Client: The target is a RapZ C-terminal domain-containing protein from Gammaproteobacteria.

Target sequence: MADLADLTIDTTQLTSQQLKSQFVDRVLDHGSRNINLLFRSFGFKYGVPVDADFVFDLRCLPNPHWDQTLRNLSGLDQPVQDYLHSQPMVNDMFDDITRMLARWVPRFEANSRVYMTVAIGCTGGQHRSVYMPQRLAEQLSHDYDNVLVRHRELNRR

Starting nanobody, numbered sequentially along the chain: QVQLVESGGGLVQAGGSLKVSCAASGRRANKYSMAWFRQAPGKEREFVSGILILGITHYADSVKGRFTISRDNTKNTVSLQMDSLKPEDTAVYYCAAGRYPIGGYPEPEQYDYWGQGTQVTVSS

Folding the sequences together gives this model.
């Protein structure tokens, strides 16, 4: 049970709604972010997950599969990560998804959401769709306590 | 604010091993990527190894296969096990905390917090 005795609020000049807003803001400032964020990678050739809150299609991004030195690696391997990191389109999509999540995840959290699933796909589920959620999860782990990554197709081999 | 304290440096003969450690303290210390950089006299500070918040590890080519980075989340400690040491590994080793991207070159400007460093000297 949180002890609110350390919080001081001057109530003599505030309306009931202002008091509720000020109290919520102070409580949220002292708490951690508890929403559970699950990033799932998948391959479109194995079917699109139907239980995700957001689905992102990465198939328009440069594809490491066509480089023979990268083909048999995954988005967890440094050479694939270095290749994708060097691609402007990959970084642009990372920035767009990051900005979208930064804007909307707090709104879902304020609306009592406990879990959010972000599905990220490419054709085979090995390279682009593995790299992107790893990078997104690392970025969001700075601000969120409960971030998980699951790679659906890596275990399929 | 995060505070970083290195330990474990010293003198070792070529071919030997040494373990340096970095204790992190402060608010949200476990919410940063951690890295080891090193600086030899007259040279620029260079990346050695990093470990991201979710456990992914990276190594500079010059140390890959010889050095192992690890993180103990219960103690907020990051360690660098250095095996098969060479005289060119002689440097001040710095612990750093910040946002290290997955892929690309880790640069010192990406790290917000730094330790004071620990000297590692490898004699021939």
């Amino acid at each position: 049970m949180a002890d609110l005795a350390d919080l001081t609020i001057d109530t003599t000049q505030l309306t009931s709604q202002q008091l509720k807003s000020q109290f919520v803001d102070r409580v949220l400032d002292h708490g951690s972010r508890n929403i559970n964020l699950l990033f799932r990678s998948f391959g479109f050739k194995y079917g699109v997950p139907v239980d995700a809150d957001f689905v992102f299609d990465l198939r328009c991004l440069p594809n490491p599969h066509w480089d023979q030195t990268l083909r048999n690696l995954s988005g967890l391997d440094q050479p694939v990560q270095d290749y994708l990191h060097s691609q402007p389109m990959v970084n642009d999509m990372f920035d767009d998804i990051t900005r979208m999540l930064a804007r909307w995840v707090p709104r879902f959290e304020a609306n009592s959401r406990v879990y959010m699933t972000v599905a990220i796909g490419c054709t085979g589920g090995q390279h682009r769709s593995v790299y992107m959620p790893q990078r997104l999860a690392e970025q969001l782990s700075h601000d969120y306590d409960n971030v998980l990554v699951r790679h659906r197709e890596l275990n399929r081999r | 604010q995060v505070q970083l304290v290195e330990s474990g440096g010293g003198l070792v003969q070529a071919g030997g091993s040494l373990k340096v450690s970095c204790a992190a303290s402060g608010r949200r210390a476990n919410k940063y990527s951690m890295a080891w950089f090193r600086q030899a006299p007259g040279k620029e500070r260079e990346f050695v190894s990093g470990i991201l918040i979710l456990g992914i590890t990276h190594y500079a080519d010059s140390v890959k296969g010889r050095f192992t980075i690890s993180r103990d989340n219960t103690k907020n400690t990051v360690s660098l096990q250095m095996d098969s040491l060479k005289p060119e590994d002689t440097a001040v080793y710095y612990c750093a905390a910040g946002r290290y991207p997955i892929g690309g070159y880790p640069e010192p400007e990406q790290y917000d917090y730094w330790g004071q460093g620990t000297q590692v000297t490898v004699s021939s």

Consultant: Every structure and change in binding described here is a prediction, not a measurement.

Client: Would I53V/Y59F strengthen how the binder grips the target?

Consultant: No, the predicted grip is far weaker. In the binder's CDR2, Ile53 lies against target Glu138, Ser141 and His142 and hydrogen-bonds to Glu138 through its backbone, while Tyr59 only grazes target Gln78. The mutant has no reliable bound structure. Shortening Ile53 may cost useful packing, but the mutations cannot be judged separately. The starting design remains the baseline.

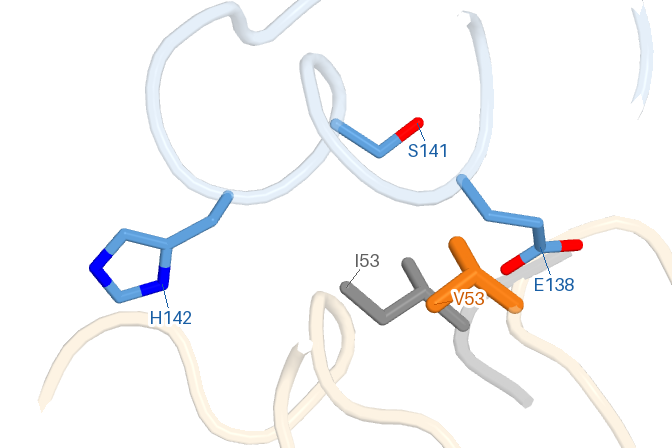
I53V beside target Glu138, Ser141 and His142, with the old side chain gray, the new one orange and target residues blue. Each close-up shows one of several predicted models, with close polar atoms joined by dashes; some don't hold up in repeat predictions, and the text doesn't count them.

Client: Following G103N, how does the binder compare with the baseline?

Consultant: It is predicted to bind worse. Gly103 in CDR3 lightly touches target Gln81, Asp82 and His85, and with asparagine the binder's placement becomes uncertain. This spot may need glycine's small size or backbone freedom.

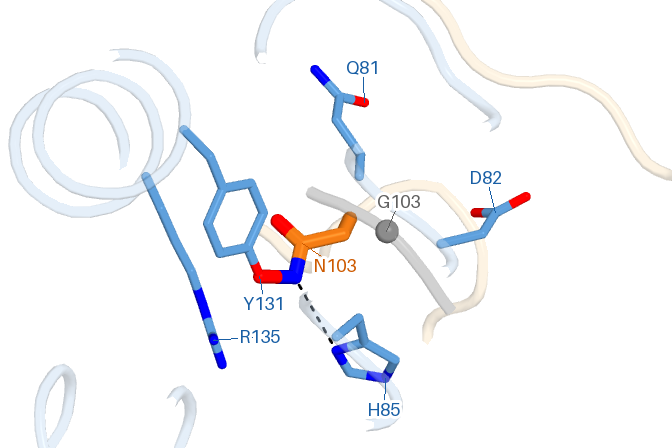
G103N near target Gln81, Asp82, His85, Tyr131 and Arg135.

Client: Does binding survive Y32T/G103L intact?

Consultant: No, predicted binding weakens sharply, and no dependable pose emerges. Threonine removes the CDR1 ring resting on target His142, while leucine adds bulk at binder position 103. Crowding there would fit the asparagine result, though either mutation could contribute.

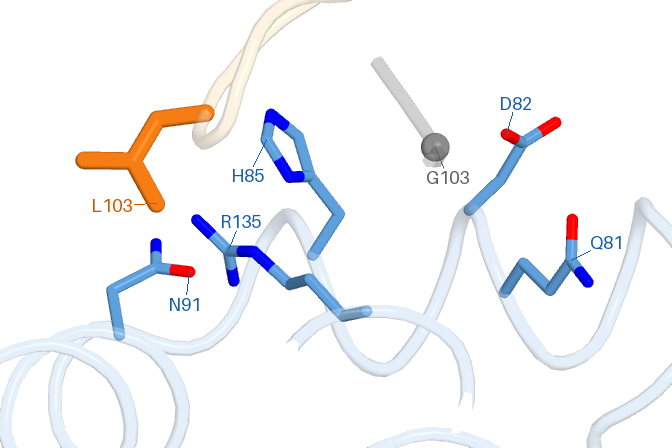
G103L laid onto the baseline pose, near target Gln81, Asp82 and His85.

Client: Would Y32Q/L52Y tighten the grip?

Consultant: No, the modelled grip is much weaker, with no trustworthy binding arrangement. The binder again gives up its ring against target His142, and its Leu52, which leans on target Glu138, becomes a larger aromatic residue. Lost packing, crowding or both could be responsible.

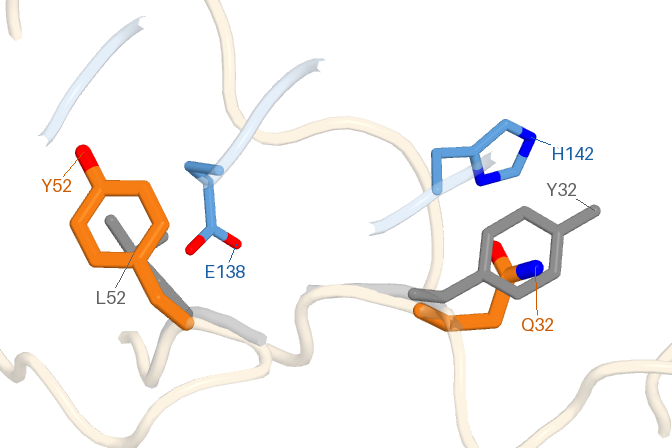
Y32Q/L52Y laid onto the baseline pose, with target Glu138 and His142.

Client: Does binding hold up under P106S?

Consultant: Yes, and it is predicted to improve. Neither proline nor serine at this CDR3 position makes a lasting target contact, so the effect may come through the loop's shape. Elsewhere, binder Tyr105 and the backbone of binder Tyr59 gain hydrogen bonds to target Gln78, while those from binder Ser33 to target Glu138 and binder Ile102 to target Tyr131 disappear. This design becomes the baseline.

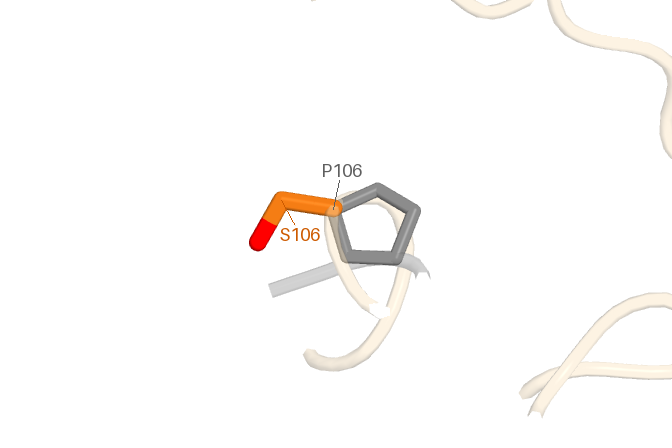
P106S, with no target residue close enough to draw.

Client: After L54F/G104N, how does binding compare with that baseline?

Consultant: It is computed to be worse. Binder Phe54 keeps leucine's contacts with target Ala137 and Glu138 and also reaches Val147 and Val149. Binder Asn104 presses against and hydrogen-bonds to target His85, which glycine only brushes. These added contacts do not explain the decline, and neither mutation is kept.

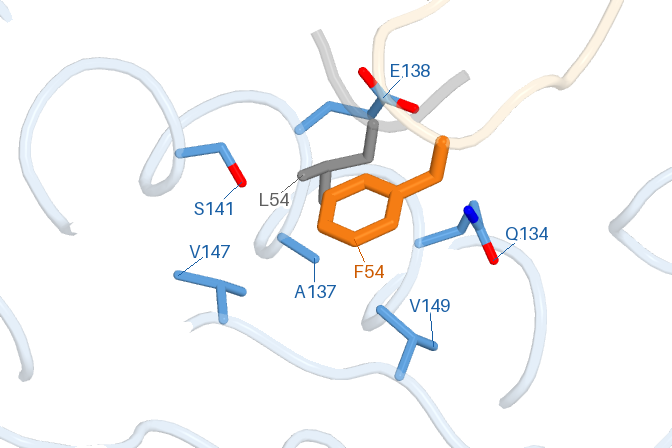
L54F among target Ala137, Glu138, Val147 and Val149.

Client: Would S33G/L52G strengthen the binder's hold?

Consultant: Yes, it strengthens predicted binding. Binder position 33 gives up its faint touch on target Glu138, and position 52 goes from packing against that glutamate to skimming it. Binder Ile53 now settles against Glu138, although other contacts go, including a salt bridge from binder Arg28 to target Asp145. Removing side chains may help the loops fit around the target helix. Both glycines join the baseline.

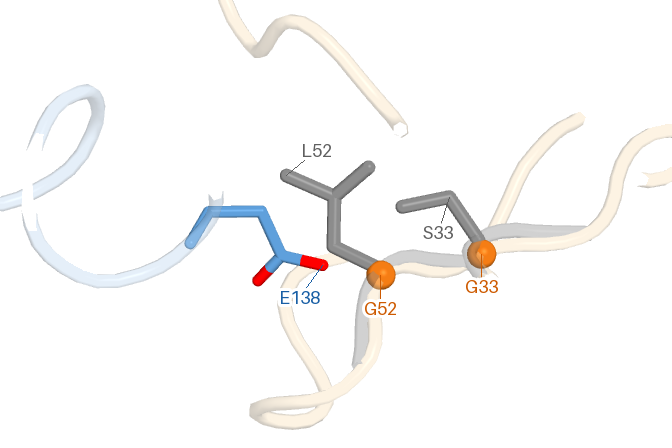
S33G/L52G beside target Glu138, with the old binder laid onto the new pose.

Client: Where does G52R leave the binder relative to the baseline?

Consultant: Far behind in predicted binding. Arginine might seem a natural partner for target Glu138, which binder Gly52 hardly touches, yet no convincing complex results. There is probably too little room for it, whatever its charge.

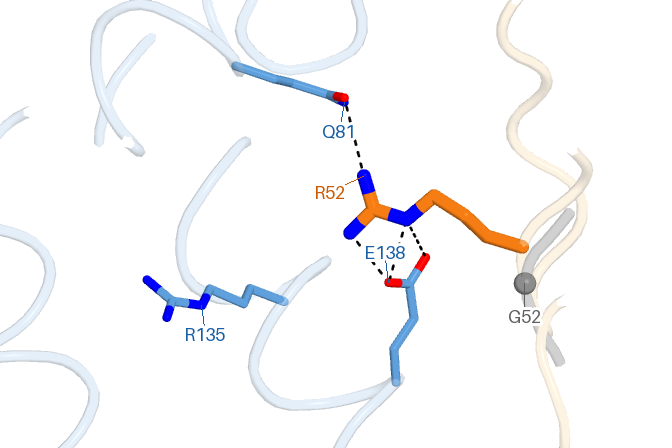
G52R near target Gln81, Arg135 and Glu138.

Client: Does binding come through L54P/Y100R intact?

Consultant: No, it is expected to weaken greatly, and the pose is unresolved. Binder Leu54 lies against target Ala137 and Ser141, with a backbone hydrogen bond to Glu138, and proline has no amide hydrogen to donate. Arginine meanwhile replaces the binder's Tyr100 ring, which rests on the same glutamate. Either loss could matter.

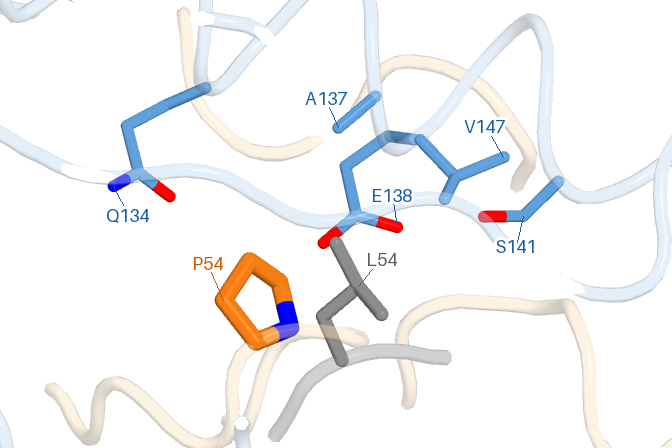
L54P beside target Ala137, Glu138 and Ser141.

Client: Would I56S/P101S improve the grip?

Consultant: Yes, the computed grip is stronger. Binder Ile56 brushes target Leu76, Gln81, Gln134 and Glu138, whereas serine grazes only Gln134. Binder Ser101 just reaches target Arg135, where proline has no stable contact. Such faint contacts do not account for the gain, but both serines are carried forward.

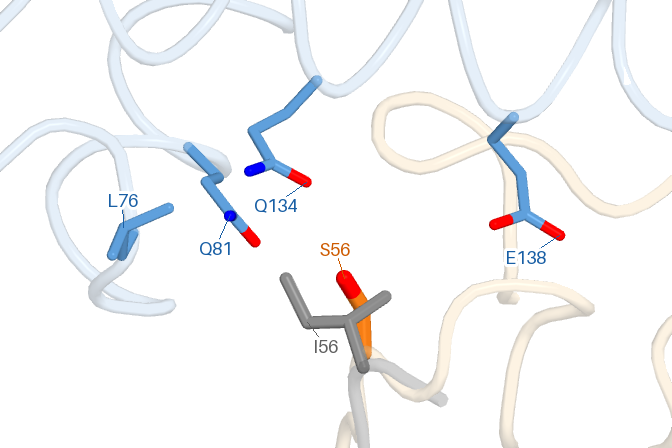
I56S near target Leu76, Gln81, Gln134 and Glu138.

Client: Following S101D/E107N, how does the design compare with the baseline?

Consultant: It is predicted to bind better and becomes the baseline. Binder Asp101 turns a light touch on target Arg135 into a salt bridge, and the backbone of binder Tyr100 gains a hydrogen bond to target Gln139. Binder position 107 has no persistent target contact before or after, so the charge pair is the likelier cause.

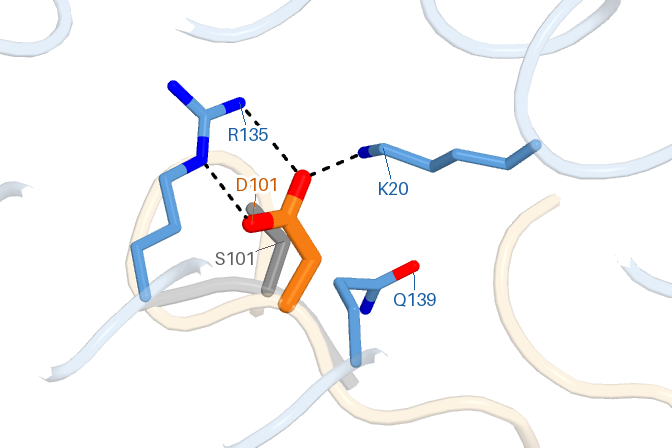
S101D with target Lys20, Arg135 and Gln139.

Client: Does binding survive D101N intact?

Consultant: No, predicted binding weakens. Asparagine is about aspartate's size but neutral, and the salt bridge to target Arg135 becomes a hydrogen bond. Binder Tyr100 also loses its bond to target Gln139. Since this mutation comes alone, it suggests that the negative charge itself helps. Asp101 stays in the binder.

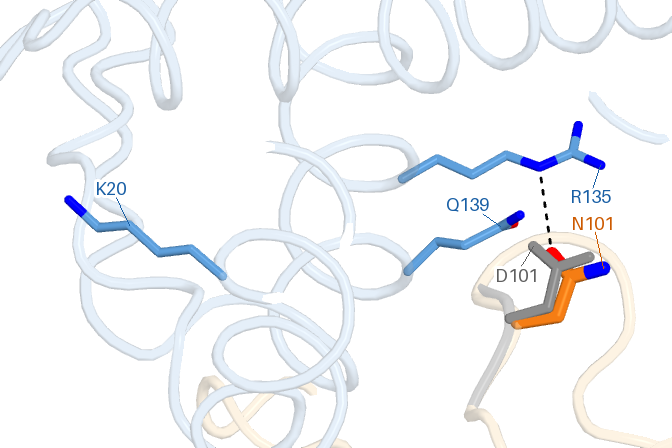
D101N with target Lys20, Arg135 and Gln139.

Client: Would R28T/Y32T make the binder grip more firmly?

Consultant: No, the modelled grip is far weaker, and the binder sits differently. In the baseline's CDR1, Arg28 hydrogen-bonds to the backbone of target His142, and Tyr32 rests against that histidine. Neither threonine keeps a steady contact. They may be too short to hold the loop in place, though their separate effects are unknown.

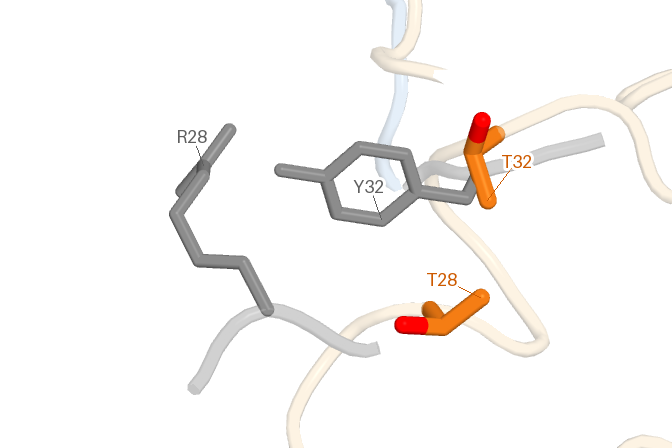
R28T/Y32T, with the old binder laid onto the new pose and no target residue near enough to draw.

Client: With G52N, how does binding compare with the baseline?

Consultant: It is predicted to be much worse. Unlike glycine, binder Asn52 packs against target Glu138 and hydrogen-bonds to it. However, binder Leu54 loses its backbone bond to that glutamate, and binder Lys31 loses its packing against target His142. The new side chain seems to displace more useful interactions, consistent with the crowding suspected for arginine.

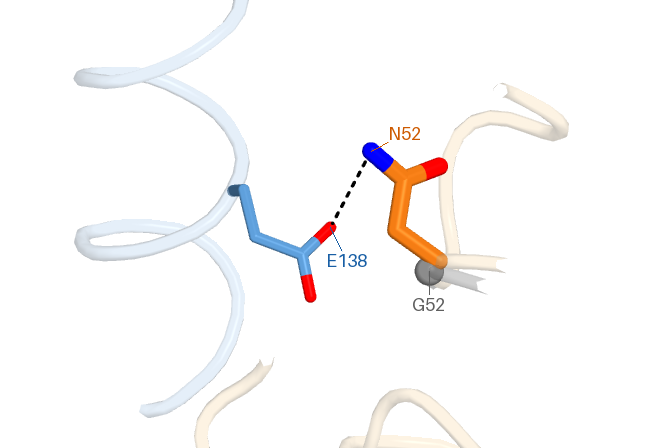
G52N beside target Glu138.

Client: Does binding withstand I53R/D101Y?

Consultant: No, computed binding falls steeply. Binder Arg53 retains the contacts with target Glu138 and Ser141 but loses isoleucine's packing against His142. Binder Tyr101 trades the salt bridge with target Arg135 for packing against Gln139. Binder Lys31 also loses hydrogen bonds to the target backbone, and new bonds from binder Ser56 to target Glu138 apparently cannot compensate. Losing the negative charge probably contributes, as with D101N.

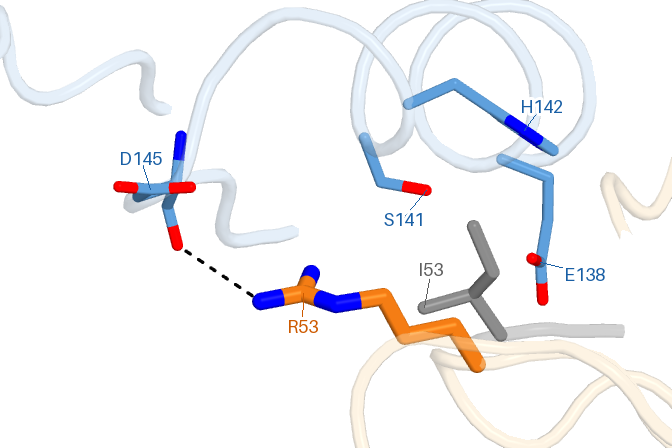
I53R near target Glu138, Ser141, His142 and Asp145.

Client: Which design is best overall?

Consultant: The one carrying S33G/L52G/I56S/P101D/P106S/E107N. It is predicted to bind far better than the starting nanobody, with a confidently modelled interface.

Final sequence: QVQLVESGGGLVQAGGSLKVSCAASGRRANKYGMAWFRQAPGKEREFVSGIGILGSTHYADSVKGRFTISRDNTKNTVSLQMDSLKPEDTAVYYCAAGRYDIGGYSNPEQYDYWGQGTQVTVSS

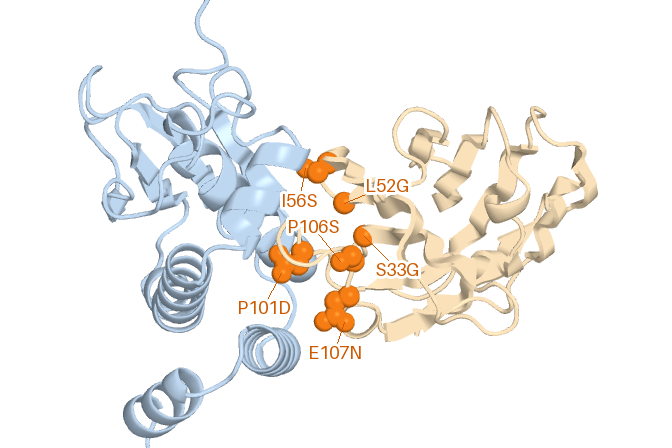
The final complex, with the target pale blue, the binder pale orange and side chains that differ from the start as orange spheres.

Client: What does this target want from a binder?

Consultant: The predictions favor a close fit along the target helix bearing Arg135, Glu138 and His142. Around Glu138, that means glycines at binder positions 33 and 52, backbone hydrogen bonds from the aliphatic Ile53 and Leu54, and the ring of Tyr100. Opposite Arg135, they favor a negative side chain at binder position 101, with the hydrophobic Ile102 packed alongside.

Target His142 is held by the binder's aromatic Tyr32, by Ile53, and by the long, basic Arg28, Lys31 and Arg99. Lys31 and Arg99 also pair with target Asp145 and Asp143, respectively. On the target helix running through Gln78 and His85, the binder's His58, Tyr59, Gly103 and Tyr105 supply hydrogen bonds. Several of these roles rest only on modelled contacts or paired mutations.

The clearest things to avoid in the binder are a bulky side chain at 52, replacing Gly103 and neutralizing Asp101. Designs that replace Tyr32, Ile53 or Leu54 also fare poorly, though always alongside another mutation. Extra contacts alone do not ensure better predicted binding, and near target Glu138 the predictions favor leaving room.